# Fitting a minibinder to a DUF1905 protein

A tryptophan in a loop marks the binding site on our target, a DUF1905 domain-containing protein from Sphingomonadales. More aromatic rings line the site's strands. Facing them is a 74-residue minibinder.

Target sequence: MGGDVSLAETAWEHVGPIWLWRGEGKDGQLSSMSWHFLTIDGEVAEAIRVASSGYSAAWGSVYVEAGIGKTCWRTSVFPSKAIQGYMLPIKASVRKAEKLAEGDVITVRLTLSKGPSR

Starting binder: NPKRRGRVIMSQERLSDLFDAFFDDPNSIEDPDIKAMLIKLVQLLAKGAHSSPELGVSFEIDDDGNAVVDFEVN

In silico complex, binder last:
């Protein structure tokens, strides 16, 4: 740990656009099924990787508490080689509470979490 | 080490609930085939694709509106 006894490396902010993935049927019709994500890349992704060493959940995922506006929730961020960073899923309840949609540029607050009690 | 393939068919709502549970706590999924499927699906979603031979996973919605996932297991 650094000499300042700082906990700043376990809490971060990241700004970016919400993107979505949408399911398709065999005929190419777009489904209403979709998942929404925020890409966490750059220095925040590196900071998460360093700070989470030894505390990762399955397959390199990392438990976090996430916050957007007034809403906080516990979730995980997932590493992706394609992104060279992490994906943060933004579930429907959070999107409804904060009136979020694909393309909105948001600020997310992230704090490392120990995950659920086992 | 022959490769095995899994296939999961479920309603879109059930798959969405399963993802929500997985996103909240990836370790809560005890079935190894379901866990492997979900991990591969997350990587597929990251690529913006509906199938990937490289990842060994494909996703589609069938005529009945069910989510159908084919995936490799090791």
């Amino acid at each position: 740990m650094g000499g300042d006894v700082s906990l700043a490396e376990t809490a971060w902010e990241h700004v970016g656009p919400i993107w979505l993935w949408r399911g398709e049927g065999k005929d190419g019709q777009l489904s209403s099924m979709s998942w929404h994500f925020l890409t966490i890349d750059g220095e925040v992704a590196e900071a998460i990787r360093v700070a989470s060493s030894g505390y990762s959940a399955a397959w390199g995922s990392v438990y976090v508490e996430a916050g957007i506006g007034k809403t906080c929730w516990r979730t995980s961020v997932f590493p992706s080689k394609a992104i060279q960073g992490y994906m943060l899923p933004i579930k429907a309840s959070v999107r409804k509470a904060e009136k979020l949609a694909e393309g909105d540029v948001i600020t997310v607050r992230l704090t490392l979490s120990k995950g659920p009690s086992r | 080490n022959p490769k095995r393939r899994g296939r999961v068919i479920m309603s879109q709502e059930r798959l969405s609930d399963l993802f929500d549970a997985f996103f909240d706590d990836p370790n809560s999924i005890e079935d190894p085939d379901i866990k492997a499927m979900l991990i591969k699906l997350v990587q597929l979603l990251a690529k913006g694709a509906h199938s990937s031979p490289e990842l060994g996973v494909s996703f589609e919605i069938d005529d009945d509106g069910n989510a159908v996932v084919d995936f490799e297991v090791n």

Every structure and binding outcome here is computed, and none is measured. Each round compares a variant with the parent, the best design so far.

## Round 1: Phe22Met

Problem: Gain, loss or no change from Phe22Met?

Solution: A predicted loss. Phe22, in the binder's first helix, rests against target Phe78. Methionine keeps that contact and reaches target Trp59, but binder Val42 loses target Met87, and binder Glu60 loses its salt bridge. A rigid ring may suit this spot better than a flexible chain.

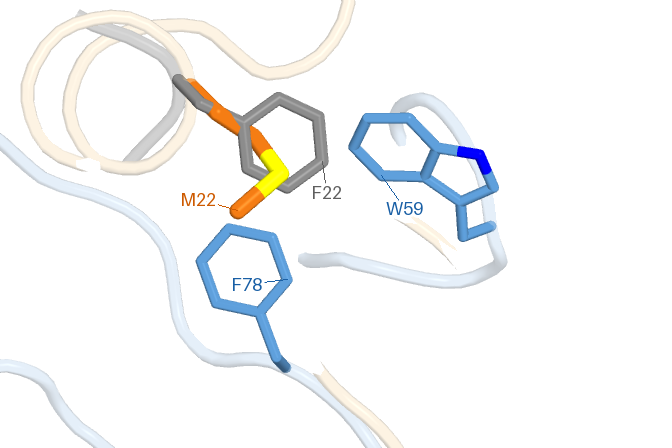
Phe22Met beside target Trp59 and Phe78, with the old side chain gray, the new one orange and target residues blue. Only one of the repeated predictions is pictured each time, with dashes for its possible hydrogen bonds; only those that persist from model to model count as bonds in the text.

## Round 2: Ile39Phe and Glu60Tyr

Problem: Is the Ile39Phe, Glu60Tyr variant at least as good as the parent?

Solution: Yes, it is predicted to surpass it. In the binder's second helix, Phe39 replaces isoleucine against target Trp59, pairing two aromatic side chains. In its second strand, Tyr60 still touches target Lys26 but gives up the salt bridge. Binder Phe23 also picks up target Trp35. Either mutation could be responsible, and both carry forward.

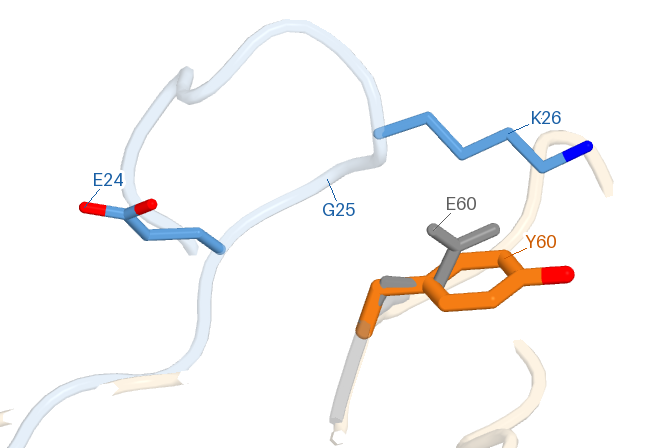
Glu60Tyr beside target Glu24, Gly25 and Lys26.

## Round 3: Pro26Tyr

Problem: What does Pro26Tyr mean for binding?

Solution: Reduced binding is predicted. This binder loop proline nestles among target Ala57, Tyr63, Ser76 and Phe78. Tyrosine adds a hydrogen bond to the target's Ser61 backbone but loses Phe78, and binder Phe23 loses target Trp35. Proline's compact, backbone-constraining ring probably fits better.

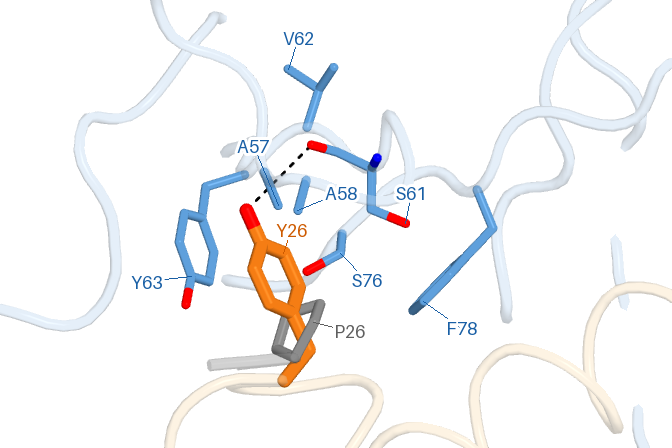
Pro26Tyr among target Ala57, Ser61, Tyr63, Ser76 and Phe78.

## Round 4: Asp24Asn and Ser28Thr

Problem: Do Asp24Asn and Ser28Thr weaken binding?

Solution: Yes, sharply, in the prediction. Asp24, ending the binder's first helix, forms a salt bridge with target Lys91, whereas neutral asparagine only brushes the surface. In the following loop, Ser28 grazes target Arg118, and threonine makes no lasting contact. The lost charge pair is the likelier cause, though neither mutation is tested alone.

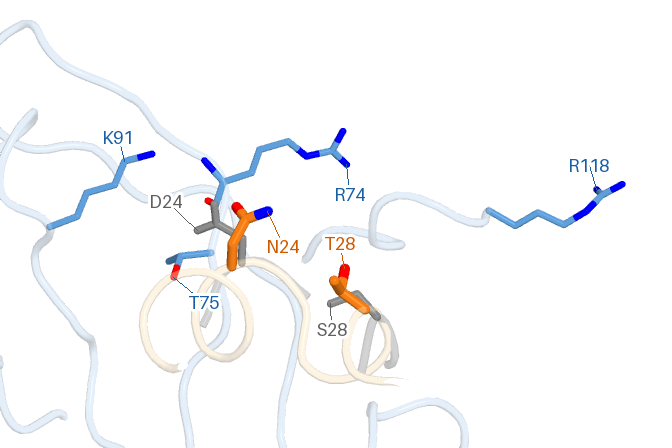
Asp24Asn and Ser28Thr with target Arg74, Thr75, Lys91 and Arg118.

## Round 5: Ser16Met

Problem: Does Ser16Met bring a gain, a loss or no change?

Solution: No real change is predicted. Serine, in the binder's first helix, scarcely reaches target Met33 and Trp35. The longer methionine lies against both, yet the added contact brings no clear benefit, so serine stays.

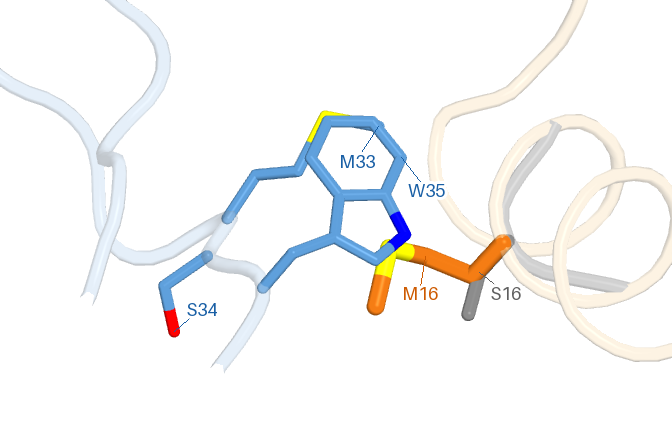
Ser16Met beside target Met33, Ser34 and Trp35.

## Round 6: Phe59Val and Tyr60Arg

Problem: Does Phe59Val with Tyr60Arg meet the parent's standard?

Solution: Yes, its modelled binding roughly matches. On the binder's second strand, valine keeps target Trp21 but loses Met33, while arginine leaves target Lys26 and skims Glu24. Binder Ile61 gains target Gly25 and Met33, which may compensate. The parent stays.

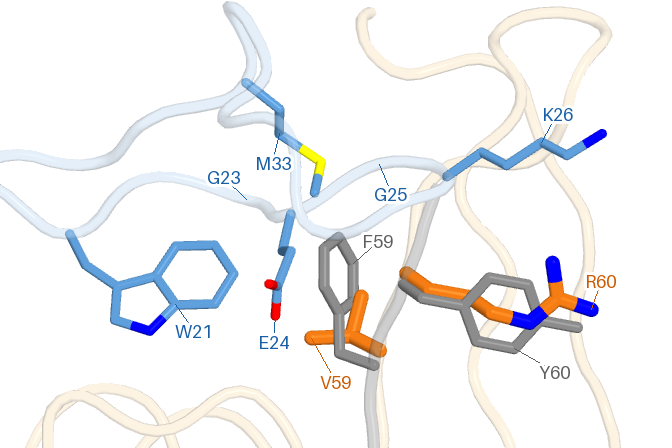
Phe59Val and Tyr60Arg with target Trp21, Glu24, Lys26 and Met33.

## Round 7: Asp25Glu and Pro26Ala

Problem: How do Asp25Glu and Pro26Ala affect binding?

Solution: Predicted binding is greatly reduced. In the parent's loop, Asp25 hydrogen-bonds to target Tyr63, touches Pro116 and pairs with Arg118, while binder Pro26 fills the neighboring patch. The variant cannot be placed reliably, so its contacts are unknown. A longer acid and a looser backbone may together spoil the fit.

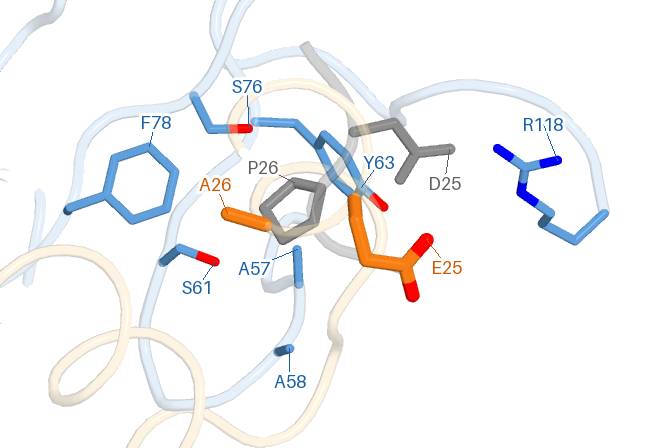
Asp25Glu and Pro26Ala laid onto the parent's pose, near target Tyr63, Ser76, Phe78 and Arg118.

## Round 8: Ala46Gly

Problem: Does Ala46Gly weaken binding?

Solution: No, it is predicted to strengthen it. Alanine, in the binder's second helix, presses on target Met87. Glycine only grazes target Trp19, Ser80, Ala82, Ile83 and Met87. Glycine usually costs helix stability, but removing the methyl may relieve crowding here. Gly46 joins the parent.

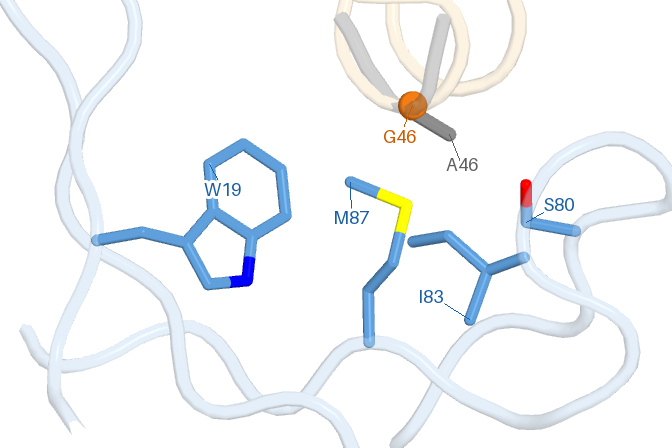
Ala46Gly near target Trp19, Ser80, Ile83 and Met87.

## Round 9: Leu44Phe

Problem: Is Leu44Phe a gain, a loss or neither?

Solution: A large computed loss. Both side chains, on the binder's second helix, hardly reach target Trp21. Elsewhere, binder Pro26 loses target Ala57 and binder His50 gains a hydrogen bond to target Glu24. These small shifts do not explain the drop.

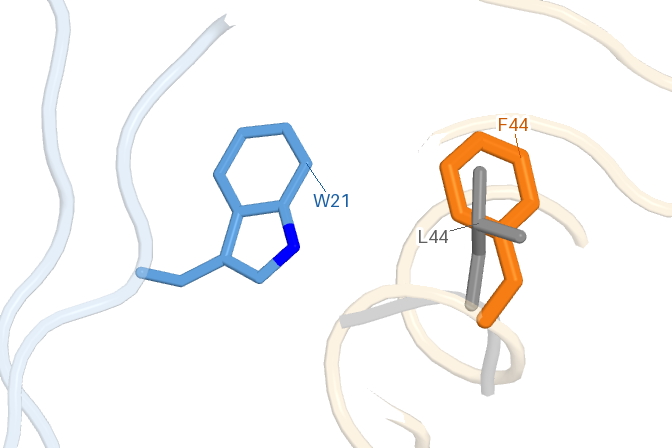
Leu44Phe near target Trp21.

## Round 10: Tyr60Gln

Problem: Can Tyr60Gln keep up with the parent?

Solution: Yes, it is predicted to be about level. Glutamine trades tyrosine's packing against target Lys26 for glancing contact with Glu24 and Lys26. The ring seems dispensable at this strand position, though the parent keeps it.

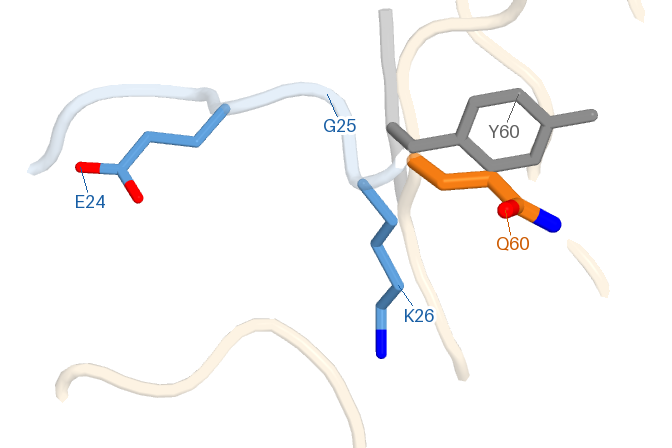
Tyr60Gln beside target Glu24, Gly25 and Lys26.

## Round 11: Gln12Tyr and Lys35Ala

Problem: What is the consequence of Gln12Tyr with Lys35Ala?

Solution: Computed binding is essentially unaltered. In the binder's first helix, tyrosine keeps target Met33 and adds a hydrogen bond to the Ser34 backbone. In the second, alanine surrenders most of lysine's contact with target Trp59. Binder Phe39 and Ile61 gain target Phe78 and Met33, respectively. Gains and losses may cancel, and neither mutation is kept.

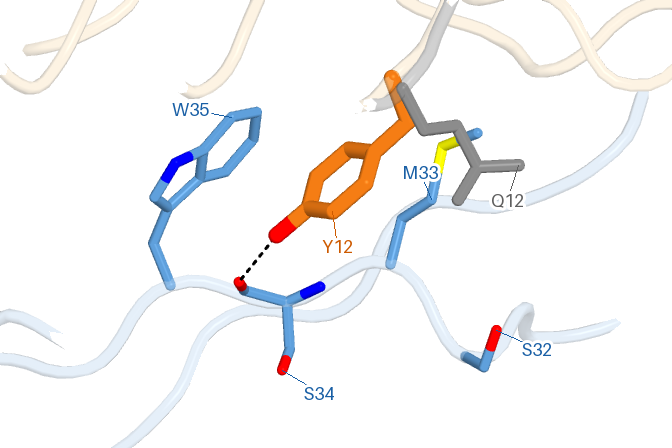
Gln12Tyr beside target Ser32, Met33, Ser34 and Trp35.

## Round 12: Phe19Leu

Problem: Is binding weaker with Phe19Leu?

Solution: No, modelled binding looks unaffected. From the binder's first helix, either residue leans on target Trp35, suggesting that hydrophobic bulk is enough without a ring. Phe19 remains.

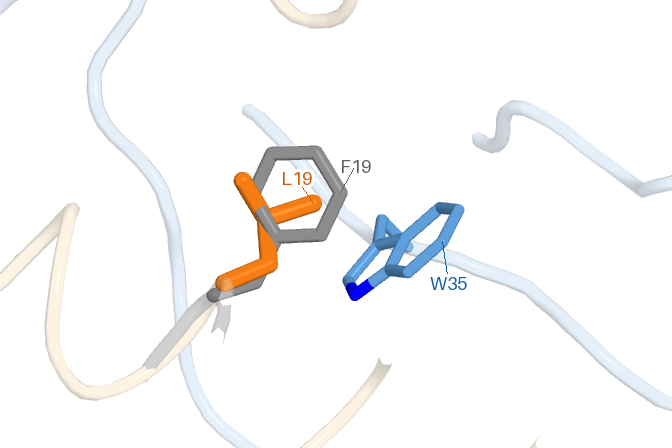
Phe19Leu against target Trp35.

## Round 13: His50Ile

Problem: Gain, loss or no change from His50Ile?

Solution: A loss is expected. This binder loop histidine lies along target Trp21, Gly23 and Glu24 and hydrogen-bonds to the Arg22 backbone. Isoleucine's side chain cannot make that bond and finds no stable contact. Binder Ala49 and Ile61 also lose their backbone hydrogen bonds to target Trp21 and Glu24, so histidine may hold this whole edge in place.

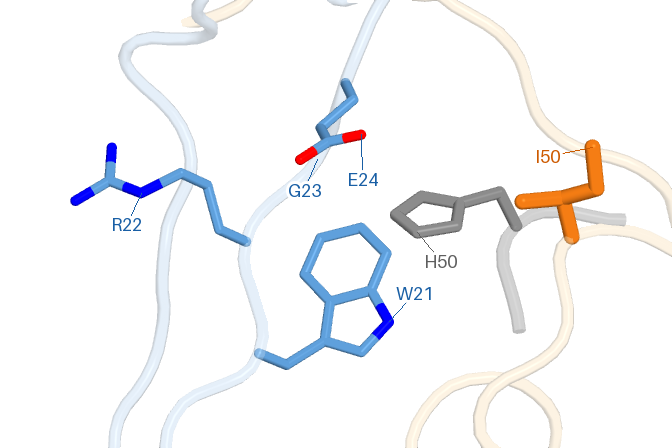
His50Ile beside target Trp21, Arg22, Gly23 and Glu24.

## Round 14: Leu45Met

Problem: Does Leu45Met clear the bar set by the parent?

Solution: Yes, and its predicted binding is stronger. Like leucine, methionine reaches from the binder's second helix to target Trp21, Trp35 and Phe37. Its flexible, sulfur-bearing chain may settle better among those rings. Binder His50 gains a hydrogen bond to target Glu24, while binder Phe59 loses target Met33. Met45 carries forward.

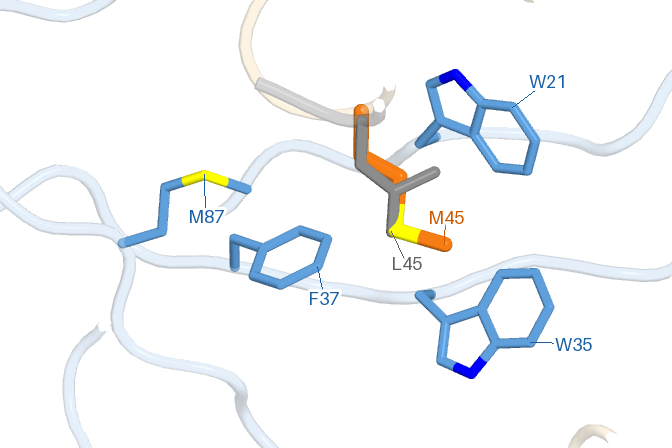
Leu45Met among target Trp21, Trp35, Phe37 and Met87.

## Round 15: Ala36Glu and Tyr60Phe

Problem: What do Ala36Glu and Tyr60Phe do to binding?

Solution: They leave predicted binding about the same. Glutamate, in the binder's second helix, touches target Trp59 as alanine does. Phenylalanine still rests on target Lys26, so tyrosine's hydroxyl appears unnecessary. The parent is retained.

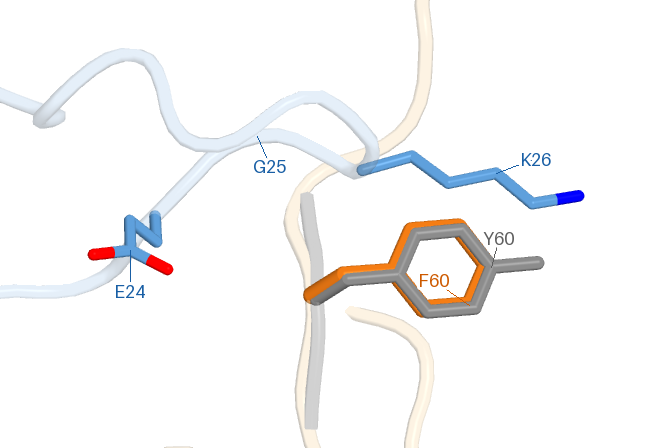
Tyr60Phe beside target Glu24, Gly25 and Lys26.

## Round 16: Ala36Leu

Problem: Does Ala36Leu weaken binding?

Solution: No, the prediction hardly moves. Despite its size, leucine makes less contact with target Trp59 than alanine does. This helix position seems tolerant, and alanine stays.

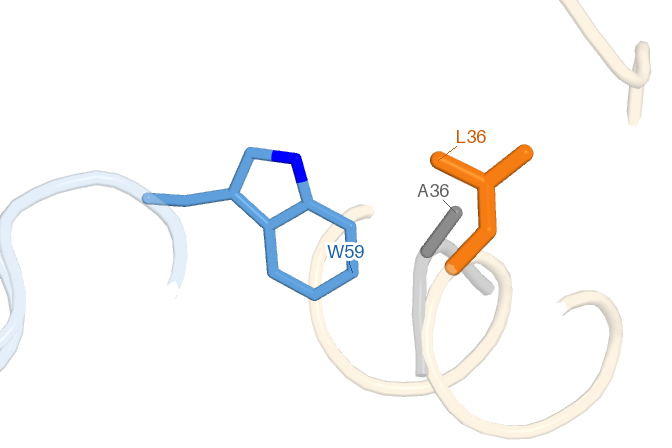
Ala36Leu near target Trp59.

## What this target wants

The best design carries Ile39Phe, Leu45Met, Ala46Gly and Glu60Tyr. It is predicted to bind far better than the start, with a confidently modelled interface.

Final binder: NPKRRGRVIMSQERLSDLFDAFFDDPNSIEDPDIKAMLFKLVQLMGKGAHSSPELGVSFYIDDDGNAVVDFEVN

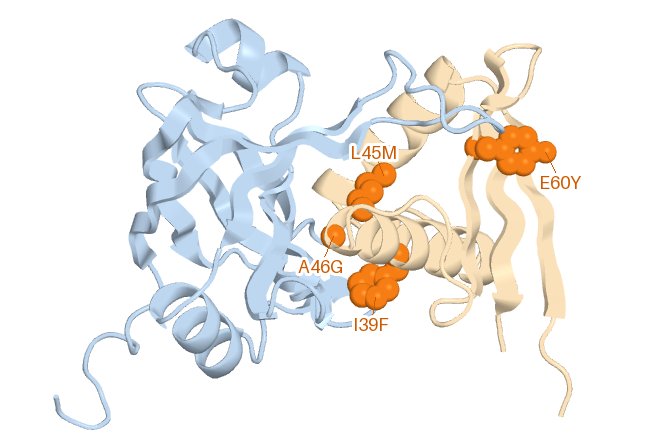
The final complex, with the target pale blue, the binder pale orange and side chains that differ from the start as orange spheres.

The predictions favor a hydrophobic face over the target's aromatic strands. Binder Leu15 and Phe19 cover target Trp35, while binder Phe22, Phe23 and Val42 meet target Phe78. Position 22 prefers phenylalanine to methionine, and position 45 prefers methionine to leucine, with tiny Gly46 beside it. Binder Phe39 meets the target's loop tryptophan, Trp59, although its benefit is never separated from that of Glu60Tyr.

Around that face, they favor precise polar contacts: binder Asp24 with target Lys91, binder Asp25 and Asn27 with target Tyr63, and binder His50 with the target's Arg22 backbone. Compact Pro26 appears to support its loop's fit.

Binder positions 16, 19, 36 and 60 look more forgiving. The predictions argue against tyrosine at 26, phenylalanine at 44, isoleucine at 50, and the paired mutations that disturb the stretch from Asp24 to Ser28.